The target is an NmrA-like domain-containing protein from flowering plants (Mesangiospermae), possibly just one domain of it: MASSKSKILFIGGTGYIGKYIVEASVLAGHPTFVLVRESTLVSDSRAQVIGTFKSLGVDFIIGDLYDHKSLVEAIKKVDVVIPIS

The starting design is a 75-residue minibinder: DDDDDDDEEKALKIAEKMAKMITDFFKQAKEDDIEDDKKAKKFKKIGMKAINLGAKNKGMVMIDPNGTITFVPKN

Structure prediction before any mutation:
Amino acid sequence: MASSKSKILFIGGTGYIGKYIVEASVLAGHPTFVLVRESTLVSDSRAQVIGTFKSLGVDFIIGDLYDHKSLVEAIKKVDVVIPIS
Amino acid sequence: DDDDDDDEEKALKIAEKMAKMITDFFKQAKEDDIEDDKKAKKFKKIGMKAINLGAKNKGMVMIDPNGTITFVPKN
Repeated sequence: MASSKSKILFIGGTGYIGKYIVEASVLAGHPTFVLVRESTLVSDSRAQVIGTFKSLGVDFIIGDLYDHKSLVEAIKKVDVVIPIS
Repeated sequence: DDDDDDDEEKALKIAEKMAKMITDFFKQAKEDDIEDDKKAKKFKKIGMKAINLGAKNKGMVMIDPNGTITFVPKN
């Protein structure tokens, strides 16, 4: 297997489907980022998945799907972007 | 000999194209946080393929609700 690691940004990664794919990226050894709004980081409903991602070593990039400039900046920080609906 | 400036402008245009595609993707999708273990198992396999494709080629790998993968290169 190639030893190259790619910075991977997931969008929609805190949802039920997305969290399993984010976990797979970490387990494959990729530096893994999840796009979140600041409100998501303090959300009671997301607290468990946020805690799990922190324990796995996932990093968060603050941004908003409907803030075009924040998306562009997030995309520029990584090698790979995977949006999950 | 101004290729560096052109490359930066191309990279920005690609990132802006990706950002628009992402916004449009989520506007058209019906967001659903309902637990569906059958769908989760299917999408875990598709997600592994997307991770591998993105890591080899660099770019955006979109997974639509039907499990179809679309790739948009970063350069």

The site is largely hydrophobic. The binder's first helix lies against target Ile11, Leu71, Val72 and Ile75, its second meets target Tyr16, Ile17 and Ala24, and a strand pairs with the target's backbone at Val81. All structures and outcomes here are predicted, with no measurements behind them.

Each step mutates the working design, the best one so far. Residues belong to the binder unless marked as the target's.

## Step 1: Gly47, Ala55, Lys74

Methionine replaces Gly47, which grazes target Ile21; leucine replaces Ala55, whose backbone hydrogen-bonds to target Ser6; and tyrosine replaces Lys74, beside target Ile75. Better, worse or the same?

Worse, by prediction. Met47 reaches target Ile21, Ile82 and Ile84, and Leu55 meets target Ile8 and His30, but Ile51 loses target Ala24. The added bulk may unseat the second helix.

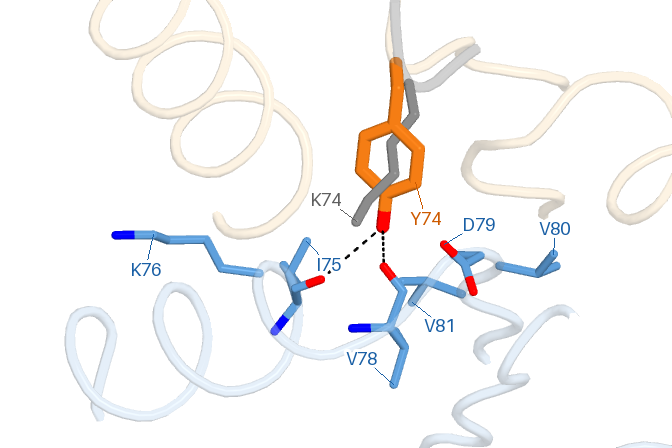
Tyrosine (orange) in place of Lys74 (gray), with target Ile75, Val78 and Asp79 (blue). Here and below, any dashes link polar atoms that lie close in one sampled model; the discussion ignores those that don't recur across predictions.

## Step 2: Leu12, Met18, Asp33

Leu12 brushes target Val72, Met18 rests on target Ile75, and Asp33 has no lasting contact. What's the verdict on glutamine, phenylalanine and valine in their respective places?

Favourable: predicted binding improves, and all three join the working design. Gln12 hydrogen-bonds to target Lys76, which also gains a salt bridge from Glu8, while Phe18 stays on target Ile75. The first helix may be better anchored, though no single mutation can take the credit.

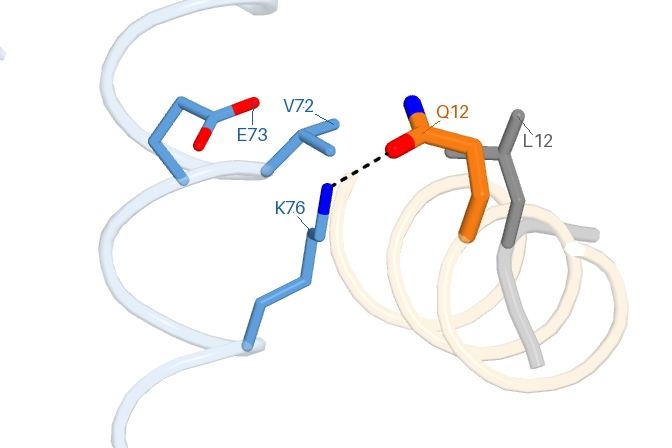
Glutamine in place of Leu12, with target Val72, Glu73 and Lys76.

## Step 3: Phe26, Asp37

Histidine replaces Phe26, nestled among target Ile11, Leu65 and Pro83 through Ser85. Tryptophan replaces Asp37, which hydrogen-bonds to target Tyr16. Should we expect to keep, gain or lose binding?

A large loss is expected. His26 retains only target Leu65, and Trp37 loses the hydrogen bond. A smaller, more polar ring at 26 probably suits this greasy pocket poorly.

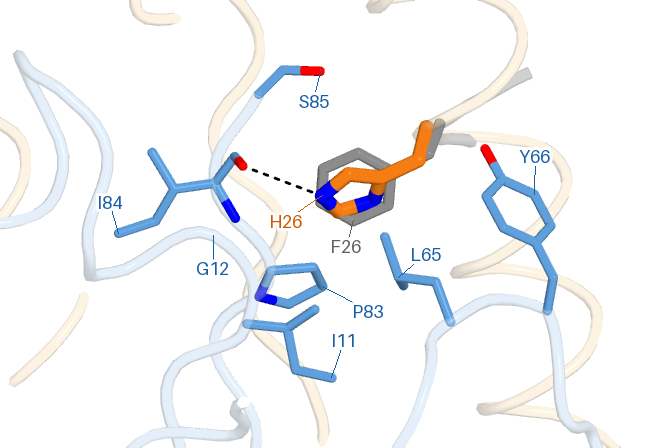
Histidine in place of Phe26, with target Ile11, Leu65 and Pro83.

## Step 4: Glu8, Asp36, Gly54

Leucines replace Glu8, the partner of target Lys76, and Asp36, which skims target Tyr16. Alanine replaces Gly54, just touching target Val80. Keep, cut or indifferent?

Cut; modelled binding is far worse. Leu36 settles on target Tyr16 and Ala54 on target Ile8 and Val80, but Glu8's salt bridge is gone. Position 54 may have little room for a side chain.

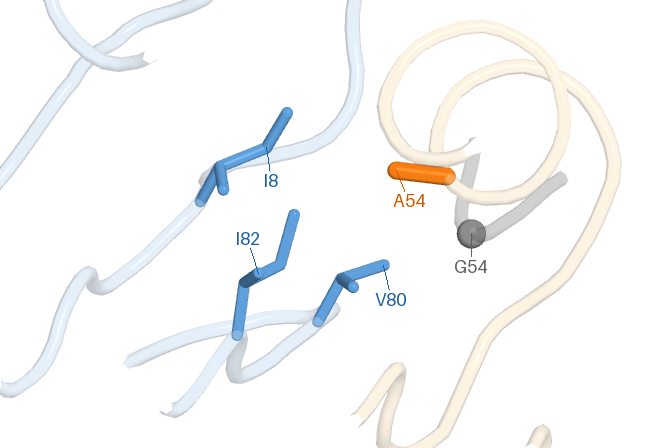
Alanine in place of Gly54, with target Ile8, Val80 and Ile82.

## Step 5: Gln12, Met48, Ala55

Arginine replaces Gln12, hydrogen-bonded to target Lys76; glutamate replaces Met48, at the edge of target Ala24; and leucine again replaces Ala55, by target Ser6. Is this better, worse or the same?

About the same, as computed. Leu55 meets target Ile8 and His30, perhaps offsetting the loss of both polar links to target Lys76. Glu48 stays peripheral.

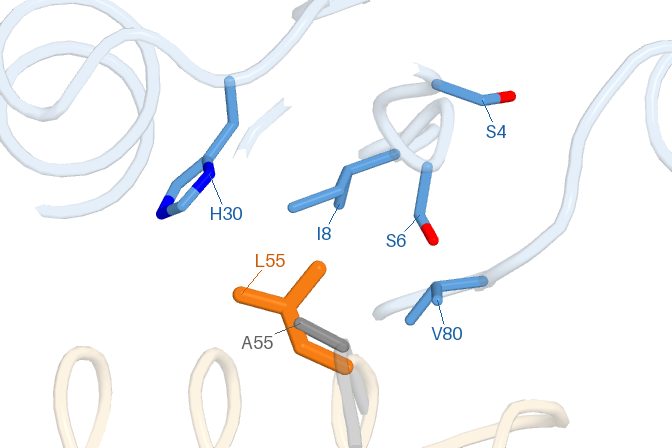
Leucine in place of Ala55, with target Ser6, Ile8 and His30.

## Step 6: Gln12, Glu16, Phe26

Glutamate replaces Gln12 by target Lys76, aspartate replaces Glu16 on target Val72, and tyrosine replaces Phe26 in its pocket. What's the verdict?

Neutral, with predicted binding about unchanged, so the working design stands. Tyr26 adds hydrogen bonds to the backbone of target Ile11 and Ile84, and Asp16 bonds to target His68. Glu12 pairs with target Lys76 but sits near target Glu73, where repulsion may cancel any gains.

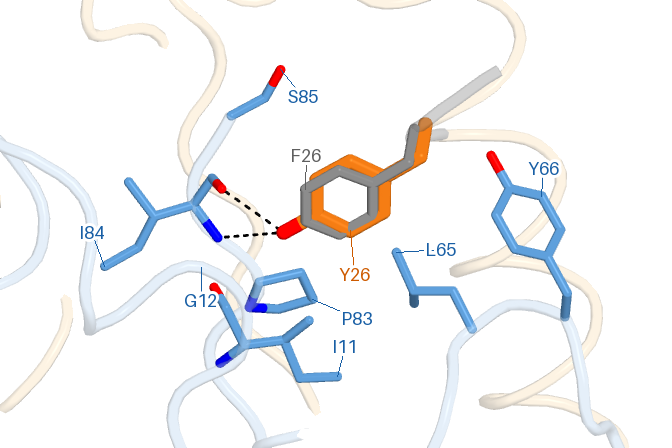
Tyrosine in place of Phe26, with target Ile11, Leu65 and Ile84.

## Step 7: Ala19, Glu35, Ala50

Serine replaces Ala19 on target Leu71, isoleucine replaces Glu35 on target Tyr16, and leucine replaces Ala50, which grazes target Ile82. Is binding kept, gained or lost?

It is predicted to fall sharply. Ser19 hydrogen-bonds to target His68 and Ile35 adds target Ile17, but Leu50 finds no steady partner. Ile63 loses its backbone bond to target Ser85, suggesting disturbed strand pairing.

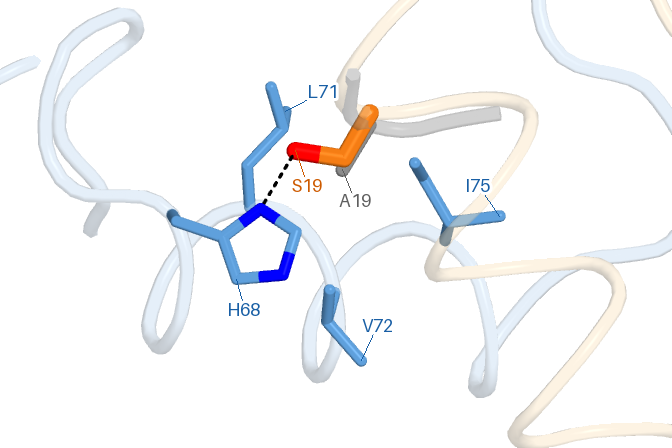
Serine in place of Ala19, with target His68 and Leu71.

## Step 8: Phe26, Pro65

Tyrosine again replaces Phe26 in the pocket, now with glutamine in place of Pro65, which leans on target Ser85. What's the call: keep, cut or indifferent?

Keep; predicted binding improves, and both mutations carry forward. Gln65 holds the same contact, while Tyr26 preserves the ring's packing and bonds to the backbone of target Ile11 and Ile84. Its hydroxyl plausibly helps by satisfying polar groups within the pocket, though Gln65 may contribute.

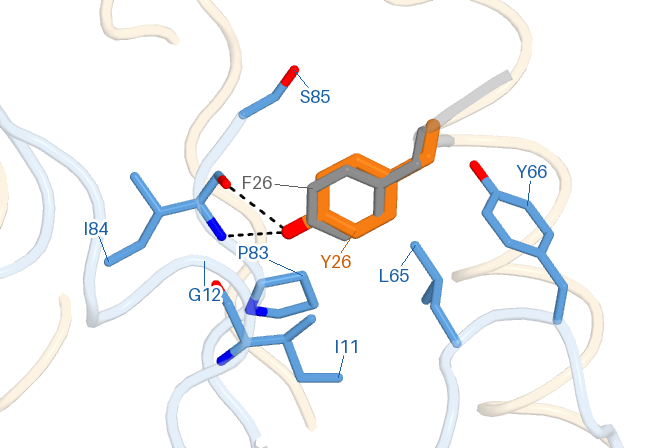
Tyrosine in place of Phe26, with target Ile11, Ile84 and Ser85.

## Step 9: Tyr26, Ile51

Phenylalanine returns in place of the hydrogen-bonding Tyr26, and valine replaces Ile51, which sits against target Phe10, Ala24 and Ser25. Better, worse or the same?

Worse, in the model. Phe26 still fills the pocket but lacks the hydroxyl's bonds, and the shorter Val51 trades target Ala24 and Ser25 for target His30. Either change could be responsible.

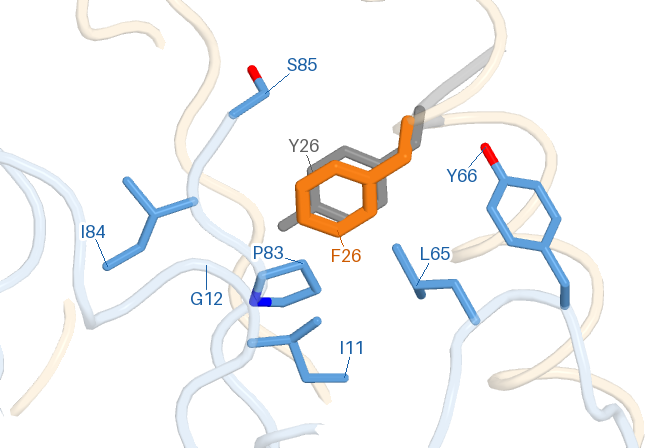
Phenylalanine in place of Tyr26, with target Ile11, Gly12 and Ile84.

## Step 10: Gln12, Ile51, Val61

Aspartate replaces Gln12 by target Lys76, methionine replaces Ile51 on target Phe10, and isoleucine replaces Val61, paired with target Val81. What's the verdict here?

Unfavourable, with weaker predicted binding. Asp12 forms a salt bridge, and Met51 and Ile61 both touch more of the target. However, hydrogen bonds to target Tyr16 and Ser6 disappear, so the extra packing may compromise the fit elsewhere.

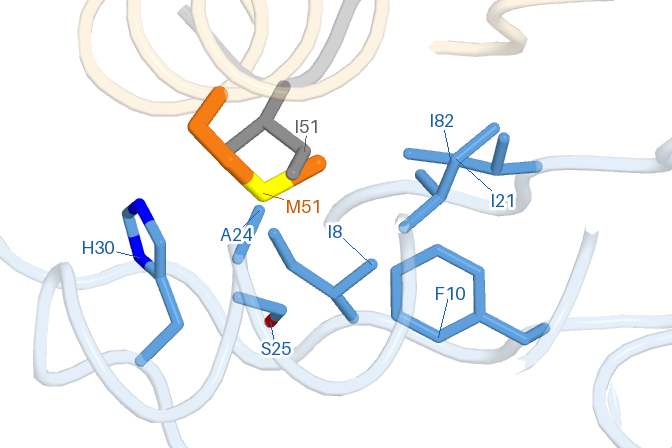
Methionine in place of Ile51, with target Ile8, Phe10 and Ala24.

## Step 11: Glu16, Met48, Asp64

Lysines replace Glu16, on target Val72, and Met48, which skims target Ala24. Serine replaces Asp64, which brushes target Ser85. Should binding hold, rise or fall?

It is expected to hold, and the working design stays. All three new residues make much the same contacts as before, suggesting that charge matters little at these positions.

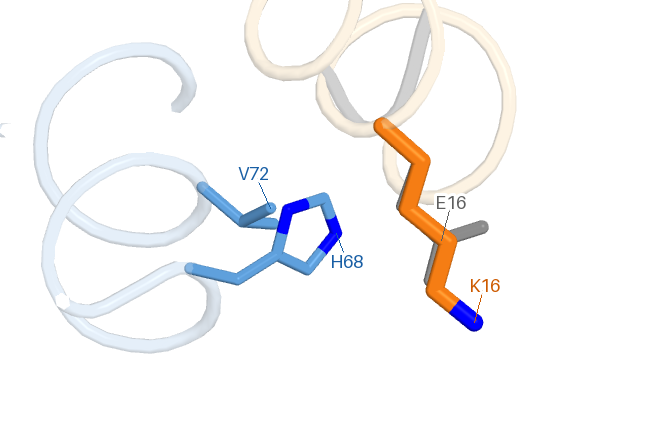
Lysine in place of Glu16, with target His68 and Val72.

## Step 12: Glu35, Phe43, Gln65

Lysine replaces Glu35 on target Tyr16 and Ile17, leucine replaces Phe43 on target Ile17, and alanine replaces Gln65 on target Ser85. Keep, cut or indifferent?

Cut; computed binding worsens. Leu43 still reaches target Ile17, but Lys35 and Ala65 make only glancing contact, and Lys39 and Ala40 lose contacts too. Thinner coverage of the target's Tyr16 to Tyr20 stretch is a plausible cause.

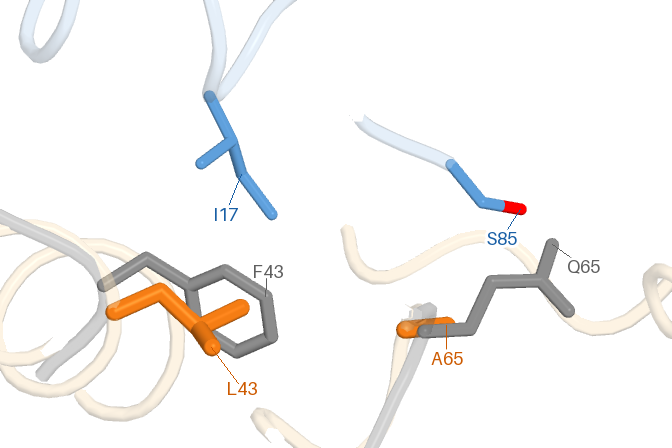
Leucine in place of Phe43 and alanine in place of Gln65, with target Ile17 and Ser85.

## Step 13: Glu8, Asp37, Ile51

Aspartate replaces Glu8, paired with target Lys76; glutamate replaces Asp37, bonded to target Tyr16; and tyrosine replaces Ile51 on target Phe10. Is the variant better, worse or the same?

Far worse, by prediction. Both acids lose their bonds despite keeping their charge, which suggests that length matters. Tyr51 swaps target Phe10 for target His30, perhaps because its ring fits poorly.

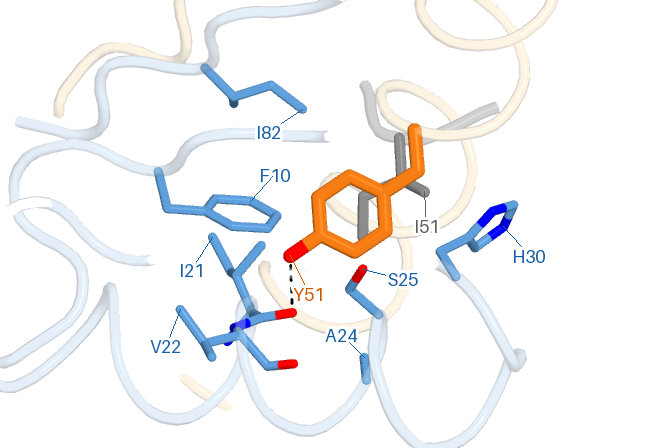
Tyrosine in place of Ile51, with target Phe10, Ala24 and His30.

## Step 14: Phe25, Ala55, Asp64

Valine replaces Phe25, which covers target Pro83 and Ser85. Glycine replaces Ala55, lightly touching target Ser6, and proline replaces Asp64, near target Ser85. What's the verdict on these?

Strongly unfavourable for predicted binding, and the binder can no longer be placed reliably. Possible causes include the lost ring, a helix loosened by glycine and a strand distorted by proline.

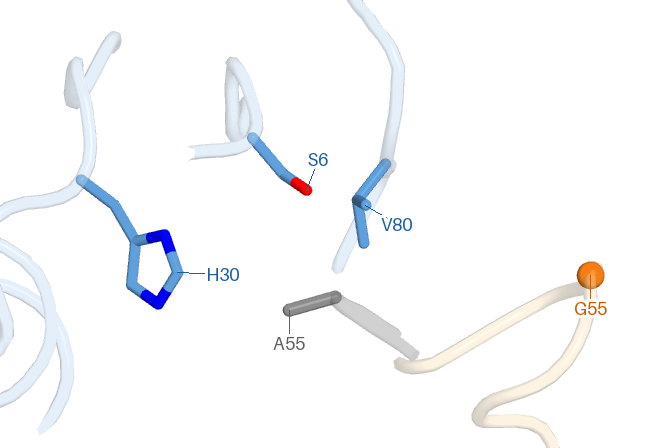
Glycine in place of Ala55, overlaid on the earlier design's pose, with target Ser6, His30 and Val80.

## Step 15: Ala15, Phe18, Gln65

Valines replace Ala15, tucked against target Val72, Ile75 and Lys76, and Gln65, on target Ser85. Methionine replaces Phe18 on target Ile75. Will the design keep, gain or lose binding?

It is expected to lose binding. Val15 and Met18 retain their partners, but Val65 scarcely reaches its own, and Glu8 and Glu16 let go of target Lys76 and Val72. The branched Val15 may nudge the helix away.

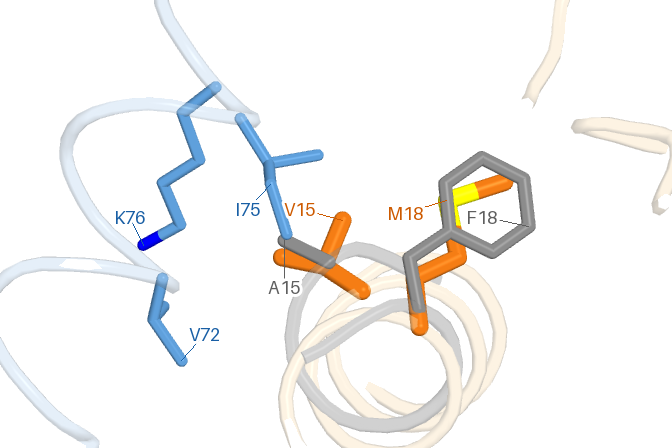
Valine in place of Ala15 and methionine in place of Phe18, with target Val72, Ile75 and Lys76.

## Step 16: Glu16, Asp36, Gly54

Methionine replaces Glu16 on target Val72, glutamine replaces Asp36 near target Tyr16 and Ile17, and glutamate replaces Gly54 beside target Val80. Keep, cut or indifferent?

Cut; modelled binding is much worse, with no trustworthy arrangement of the complex. Glu54 would put bulk and charge next to hydrophobic residues, a possible cause that agrees with step 4, although both steps also change Asp36.

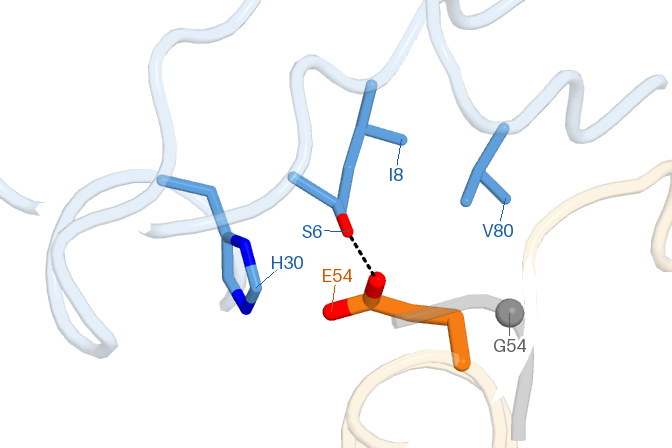
Glutamate in place of Gly54, with target Ile8, His30 and Val80.

## Step 17: Ile22, Ile63

Proline replaces Ile22, which touches target Ile11, Leu71 and Pro83. Leucine replaces Ile63, which rests on target Ile82 and pairs with the neighbouring backbone. Better, worse or the same?

Far worse, as predicted, and the binder's position becomes too uncertain to read contacts. Proline is the likelier culprit, since it breaks a helix's backbone hydrogen bonding.

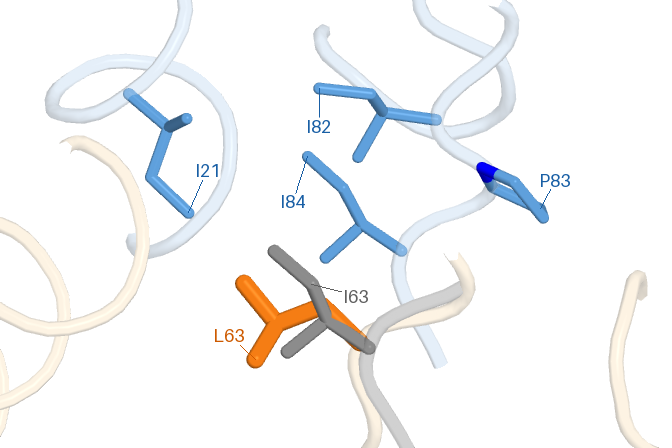
Leucine in place of Ile63, with target Ile82, Pro83 and Ile84.

## What this target wants

The best design comes from step 8 and is predicted to bind far better than the start, with a confidently modelled interface. It carries Gln12, Phe18, Tyr26, Val33 and Gln65: DDDDDDDEEKAQKIAEKFAKMITDFYKQAKEDVIEDDKKAKKFKKIGMKAINLGAKNKGMVMIDQNGTITFVPKN

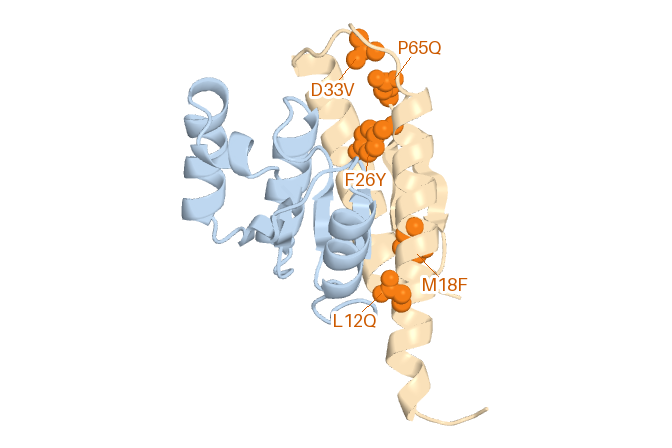
The final complex, with the target pale blue, the binder pale orange and side chains changed from the start as orange spheres.

Because the mutations come in groups, lessons about single positions are inferences. The predictions favor an intact first helix with small residues at 15 and 19, hydrophobic ones at 18, 22 and 25, and tyrosine at 26 to combine packing with hydrogen bonds. Glu8 and Gln12 offer polar partners to target Lys76.

Elsewhere, they favor Asp37 for target Tyr16, Glu35 and Phe43 over target Ile17, isoleucine at 51 and glycine at 54. Residues 59 to 63 pair with the target's backbone, with Gln65 alongside, while position 48 appears tolerant of either charge.

The changes to avoid are proline in the first helix or the strand, a small polar ring at 26, resizing Ile51, and extra bulk where small residues already sit close to the target. More contacts alone do not mean better predicted binding.